Scientist: The target is UPF0102 protein HY409_03785, from the Patescibacteria group.

Target sequence: MKYLSDPPPLRKKNPRKKALGKKGEDLASIYLTKHGYRIIERNFQKRYGELDIICVKDKTLIFVEVKTRIGHVFGKPEESVTPRKLAEVTQTAAYYKMLHPELPDSLRVDVVGIELDFDETCIYFNHIQNVTL

Starting minibinder sequence: DDELIKTIKLKGKTEKISFKHKNDEYTIEVKRSEKDGKKKYSVSMYHNGKQIIFPIPDDDPPEVSVKNGKIKINGVTAPIGFFTPVQ

All structures and outcomes here are computed, not measured by experiment.

If G81D goes into the binder, is the complex predicted to be more or less stable?

Colleague: Less stable, so the starting design remains the running best. Aspartate adds charge and restricts a flexible loop position, but neither version can be placed reliably on the target, so contacts offer no explanation.

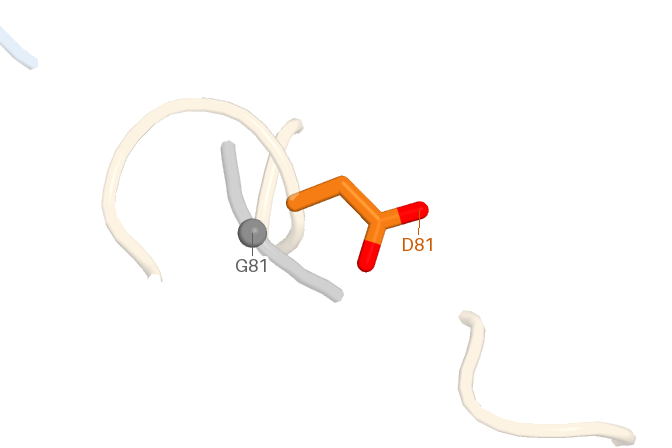
G81D, with the old binder laid onto the new pose, the old side chain gray and the new one orange; target residues, blue in close-ups, are too distant to appear. The close-ups each come from a single predicted structure, whose polar contacts are dashed; the discussion ignores those that don't recur across predictions.

Scientist: For predicted binding, is P57S an upgrade or a downgrade?

Colleague: A downgrade, and it is dropped. A rigid loop proline becomes a small, polar serine. The binder's placement is uncertain with either, which leaves the cause open.

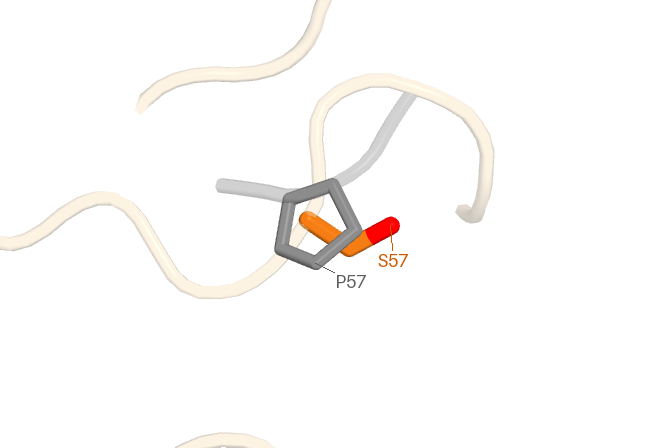
P57S, with the old binder laid onto the new pose and no target residue near enough to draw.

Scientist: Is the F54Y variant expected to bind worse than the running best?

Colleague: Yes, worse, so the binder keeps Phe54. Tyrosine adds a hydroxyl to this loop's aromatic ring, but without a dependable pose for either design, I can't say what that group meets.

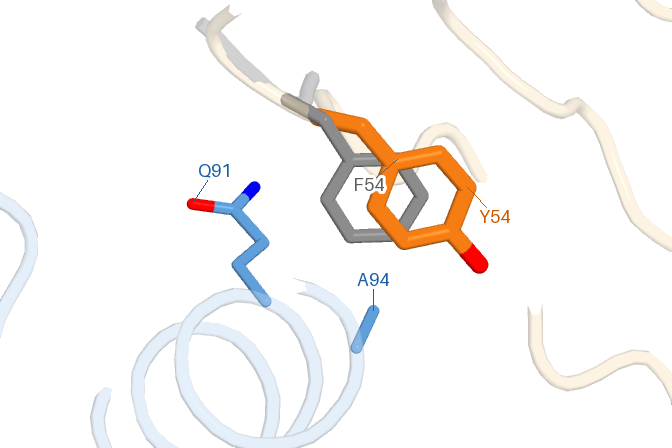
F54Y near target Gln91 and Ala94, with the old binder laid onto the new pose.

Scientist: Is I73L favourable or unfavourable for predicted binding?

Colleague: Strongly favourable, and this becomes the running best. The binder now has a credible pose, in which Leu73, on strand 7, just grazes Ile30 on a target helix. So light a contact hardly explains the gain. Both side chains are hydrophobic, but leucine branches farther from the backbone, which may help its neighbours settle against the target.

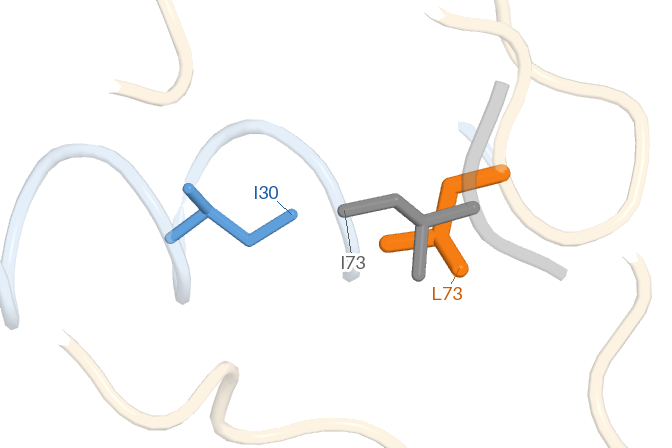
I73L beside target Ile30.

Scientist: Do D36N and V86P together compromise modelled recognition of the target?

Colleague: Yes, severely, and neither is kept. Binder loop position 36 has no lasting target contact before or after. In the binder's tail, Val86 rests against target Lys34 and His35, whereas proline makes no stable contact. The pose also shifts, and binder Ile56 leaves target Ile30. Losing the valine is a plausible cause, but the mutations aren't separated.

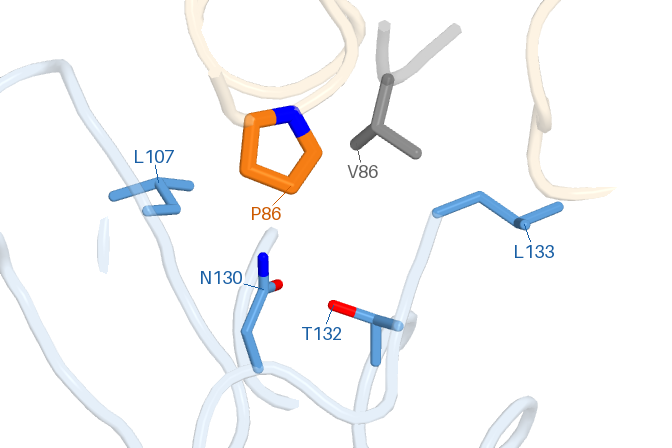
V86P near target Leu107, Asn130, Thr132 and Leu133, with the old binder laid onto the new pose.

Scientist: Judge the A78G variant: does predicted binding drop?

Colleague: Yes, steeply, so Ala78 stays. On binder strand 8 it only brushes target Cys122, yet with glycine the pose becomes uncertain. Glycine removes a methyl group and frees the backbone, so it may loosen the strand next to this target loop.

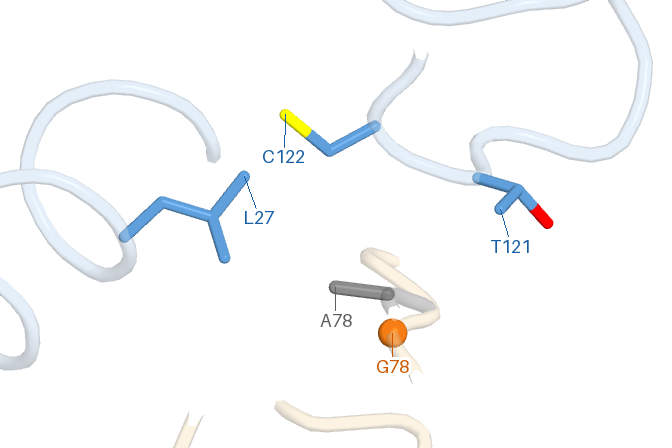
A78G with target Leu27, Thr121 and Cys122.

Scientist: With P57N, is the modelled complex more or less stable?

Colleague: More stable, and Asn57 joins Leu73 in the running best. The loop proline lightly touches target Lys22, Asp26 and Arg42, while asparagine only skims Lys22. Those contacts don't account for the improvement, though a more flexible, polar residue may suit these charged surroundings in this pose. Serine gives no such benefit in the starting design, so context may matter.

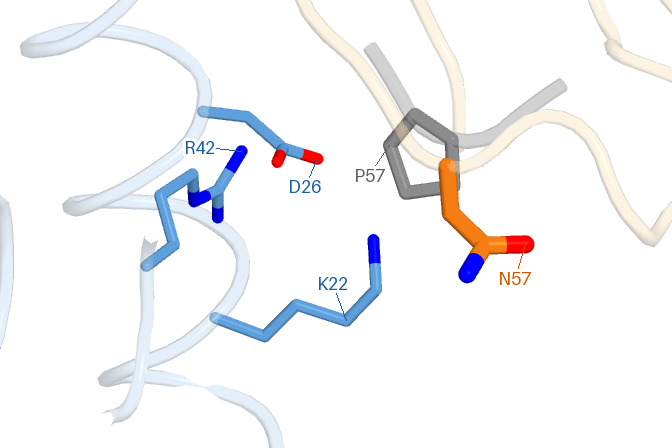
P57N with target Lys22, Asp26 and Arg42.

Scientist: Is L4K with N57S a predicted upgrade or downgrade?

Colleague: Neither; it's a sideways move, and the running best stands. Binder loop position 4 makes no persistent target contact either way, and Ser57 grazes target Lys22 as asparagine does. Binder Lys70 loses its contact with target Thr121. Either small polar residue seems acceptable at 57 here, unless the two mutations offset each other.

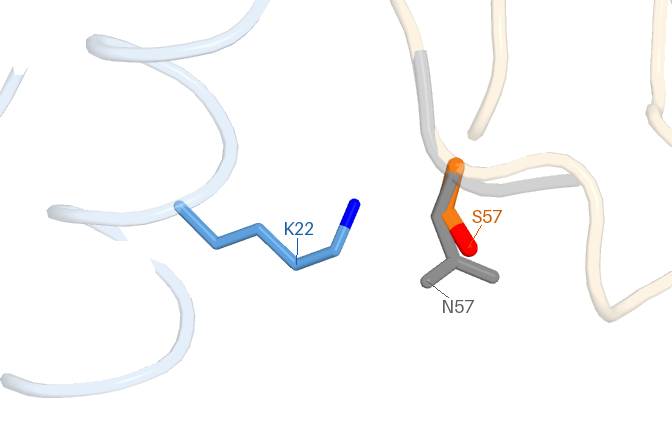
N57S beside target Lys22.

Scientist: Is I52V expected to bind worse than the running best?

Colleague: Yes, worse, so Ile52 stays. From binder strand 5 it reaches target Thr33 and Lys34, while the shorter valine reaches only Lys34. Binder Gly75 gains a backbone hydrogen bond to target Lys23, but binder Pro55 loses target Ile39 and its hydrogen bond to Arg42, and binder Ile56 loses target Asp26. Isoleucine's extra carbon may help seat the loop that follows it.

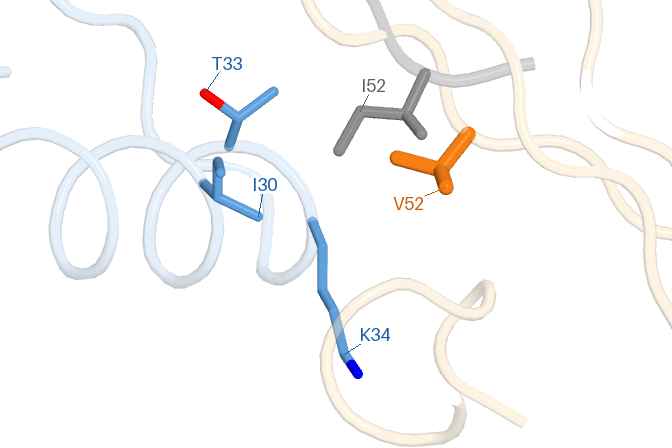
I52V with target Ile30, Thr33 and Lys34.

Scientist: Are N57P and V86K together favourable or unfavourable in the predictions?

Colleague: Very unfavourable, and both are discarded. Beforehand, binder Asn57 brushes target Lys22, and binder Val86 lies against target Lys34 and His35; afterwards there is no trustworthy pose. Proline undoes an earlier gain, and a lysine might be repelled by target Lys34, but their shares of the loss are unknown.

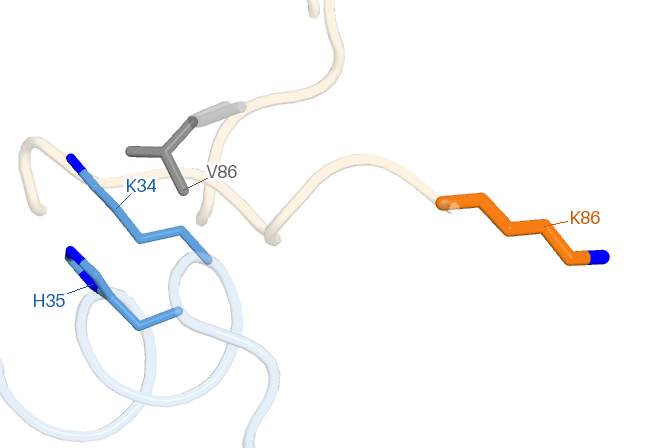
V86K with target Lys34 and His35, the variant laid onto the earlier design's pose.

Scientist: Does F54E plus I56F compromise predicted recognition?

Colleague: Yes, badly, so the running best is unchanged. In its loop, Phe54 contacts target Ile30 and Ile56 contacts target Asp26, but the variant can't be placed with confidence. Glutamate would put a charge against a hydrophobic side chain, and phenylalanine might crowd the helix. Either or both could be responsible.

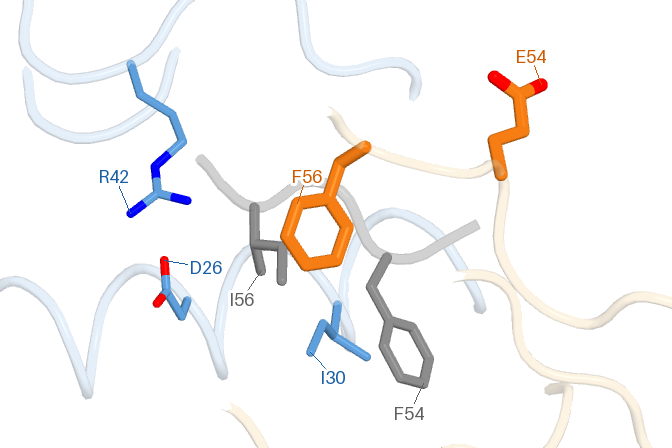
F54E and I56F with target Asp26, Ile30 and Arg42, the variant laid onto the earlier design's pose.

Scientist: Judge L4K combined with G81D: does computed binding drop?

Colleague: No, it climbs, and both enter the running best. Binder position 4 still has no stable target contact, and loop position 81 hydrogen-bonds to target Lys34 through its backbone as either glycine or aspartate. The new contact is elsewhere, between binder Phe83 and target Leu27, so perhaps the loop sits more snugly. Neither mutation can take sole credit: G81D alone hurts the starting design, and L4K with N57S looks neutral.

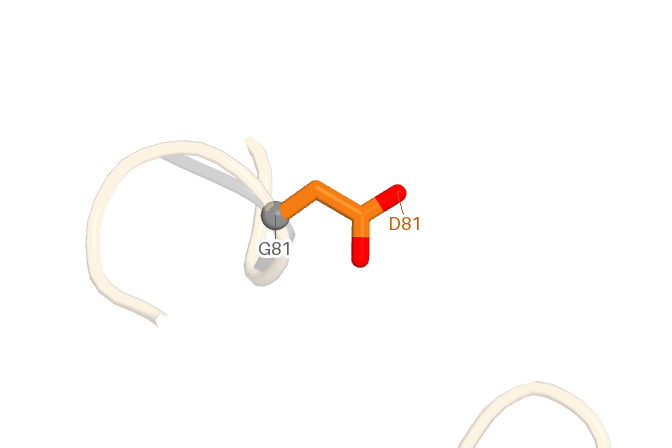
G81D, with no target residue close enough to draw.

Scientist: If I56D goes in, is the complex expected to be more or less stable?

Colleague: Much less stable, so Ile56 remains. This binder loop residue leans on target Asp26 and Ile30, and with aspartate no clear pose emerges. The likely trouble is twofold: it takes hydrophobic surface away from Ile30 and brings a negative charge up to Asp26.

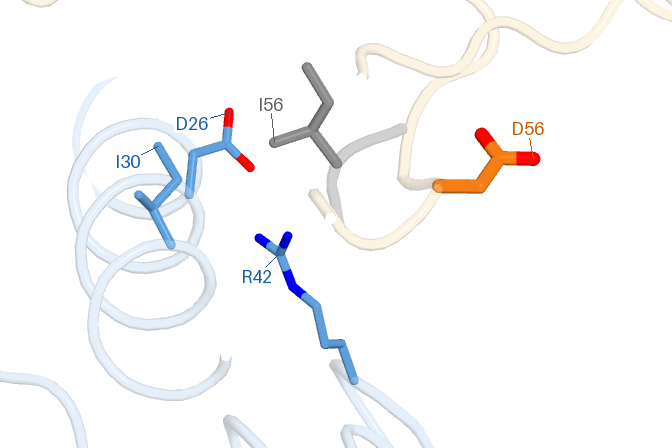
I56D with target Asp26, Ile30 and Arg42.

Scientist: For modelled binding, is F54L an upgrade or a downgrade?

Colleague: A large downgrade, and it isn't kept. Leucine still meets target Ile30, which binder Phe82 now touches too. However, binder Pro55 loses its backbone hydrogen bond to target Arg42, and binder Ile56 and Val76 part from target Asp26 and Leu116, respectively. Hydrophobicity alone seems insufficient. Since tyrosine also fares worse in the starting design, the position may need phenylalanine's particular shape and nonpolar ring.

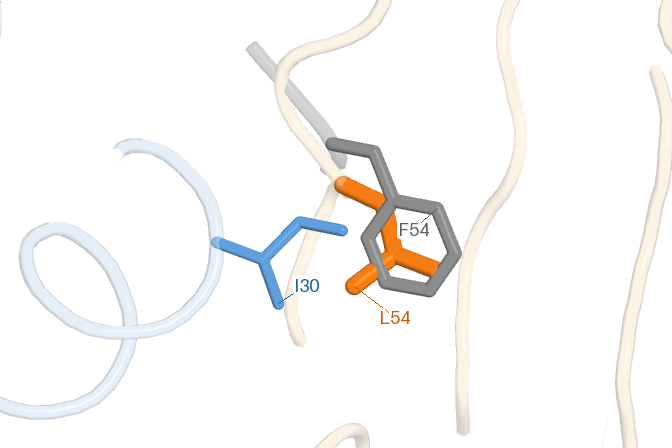
F54L beside target Ile30.

Scientist: Is the design with K22N and L73I predicted to bind worse than the running best?

Colleague: Yes, worse, and neither carries forward. The binder's own residue 22, in a loop, has no sustained target contact in either form. On strand 7, isoleucine lacks leucine's light touch on target Ile30. Binder Phe82 picks up Ile30, but binder Val76 and Phe83 lose target Leu116 and Leu27, and binder Thr77 loses its backbone hydrogen bond with target Glu120. That fits the earlier preference for Leu73, although K22N may contribute.

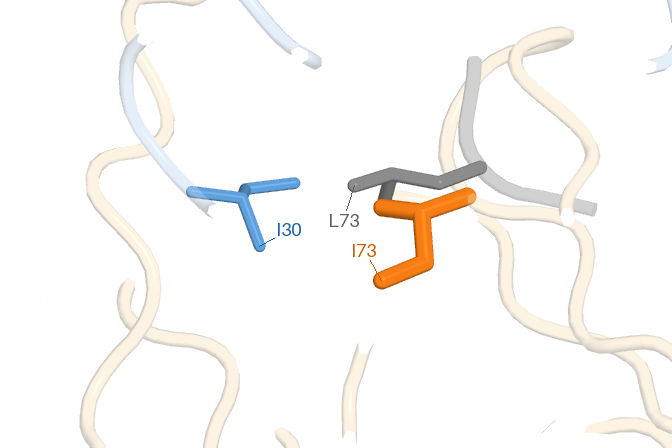
L73I beside target Ile30.

Scientist: Is P55I with F82A favourable or unfavourable for computed binding?

Colleague: Highly unfavourable, so both loop residues stay as they are. Binder Pro55 nestles among target Ser29, Ile30, Thr33 and Ile39, with a backbone hydrogen bond to Arg42. Binder Phe82 sits against target Leu27, Tyr31 and Phe125, with a backbone hydrogen bond to Lys34. The variant has no reliable pose. Losing proline's compact, rigid ring and a large aromatic side chain probably disrupts two anchors, but their effects can't be told apart.

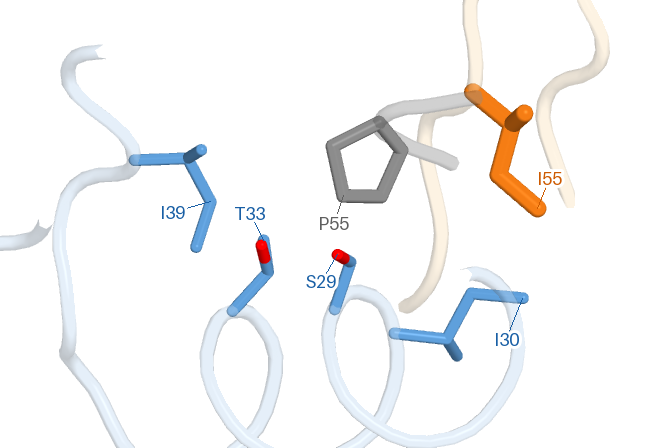
P55I with target Ser29, Ile30, Thr33 and Ile39, the variant laid onto the earlier design's pose.

Scientist: Does T77S compromise predicted recognition?

Colleague: No, it is about the same, and the running best keeps Thr77. On binder strand 8, both residues contact target Thr121 and form backbone-to-backbone hydrogen bonds with target Glu120 and Cys122. That pairing runs through the main chain, which probably explains why threonine's methyl group is dispensable.

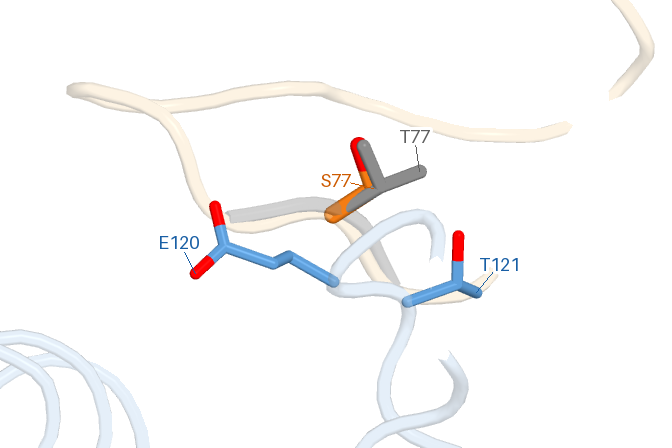
T77S with target Glu120 and Thr121.

Scientist: Which design ranks best overall?

Colleague: The one carrying L4K, P57N, I73L and G81D. It is predicted to bind far better than the starting design, and its interface is modelled with confidence.

Final sequence: DDEKIKTIKLKGKTEKISFKHKNDEYTIEVKRSEKDGKKKYSVSMYHNGKQIIFPINDDDPPEVSVKNGKIKLNGVTAPIDFFTPVQ

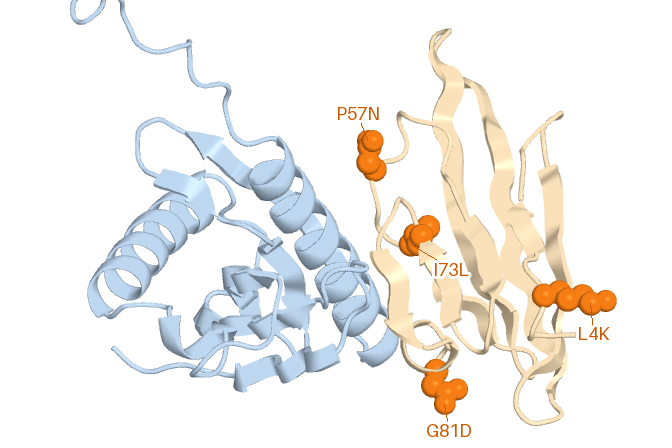
The whole final complex, with the target pale blue, the binder pale orange and side chains that differ from the start as orange spheres.

Scientist: What does this target want from a binder?

Colleague: The predictions favour hydrophobic cover for the target's helical surface around Leu27, Ile30 and Tyr31. One binder segment supplies isoleucine's reach at 52, phenylalanine at 54, a compact proline at 55 and an aliphatic side chain at 56. Another supplies Val76, the aromatic Phe82 and Phe83, and Val86 beside target Lys34 and His35.

Backbone hydrogen bonds complete the modelled interface: binder 55 to target Arg42, binder 81, 82 and 84 to target Lys34, and binder 77 to target Glu120 and Cys122. Threonine or serine serves at 77. Around these contacts, the predictions prefer leucine at 73, alanine over glycine at 78 and, with Leu73 present, a small polar residue at 57. Lys4 and Asp81 are favoured as a pair.

They disfavour a negative charge at 56 and even conservative trimming at 52 or 54. Replacing Pro55, Phe82 or Val86 also looks risky, though that evidence comes only from paired mutations.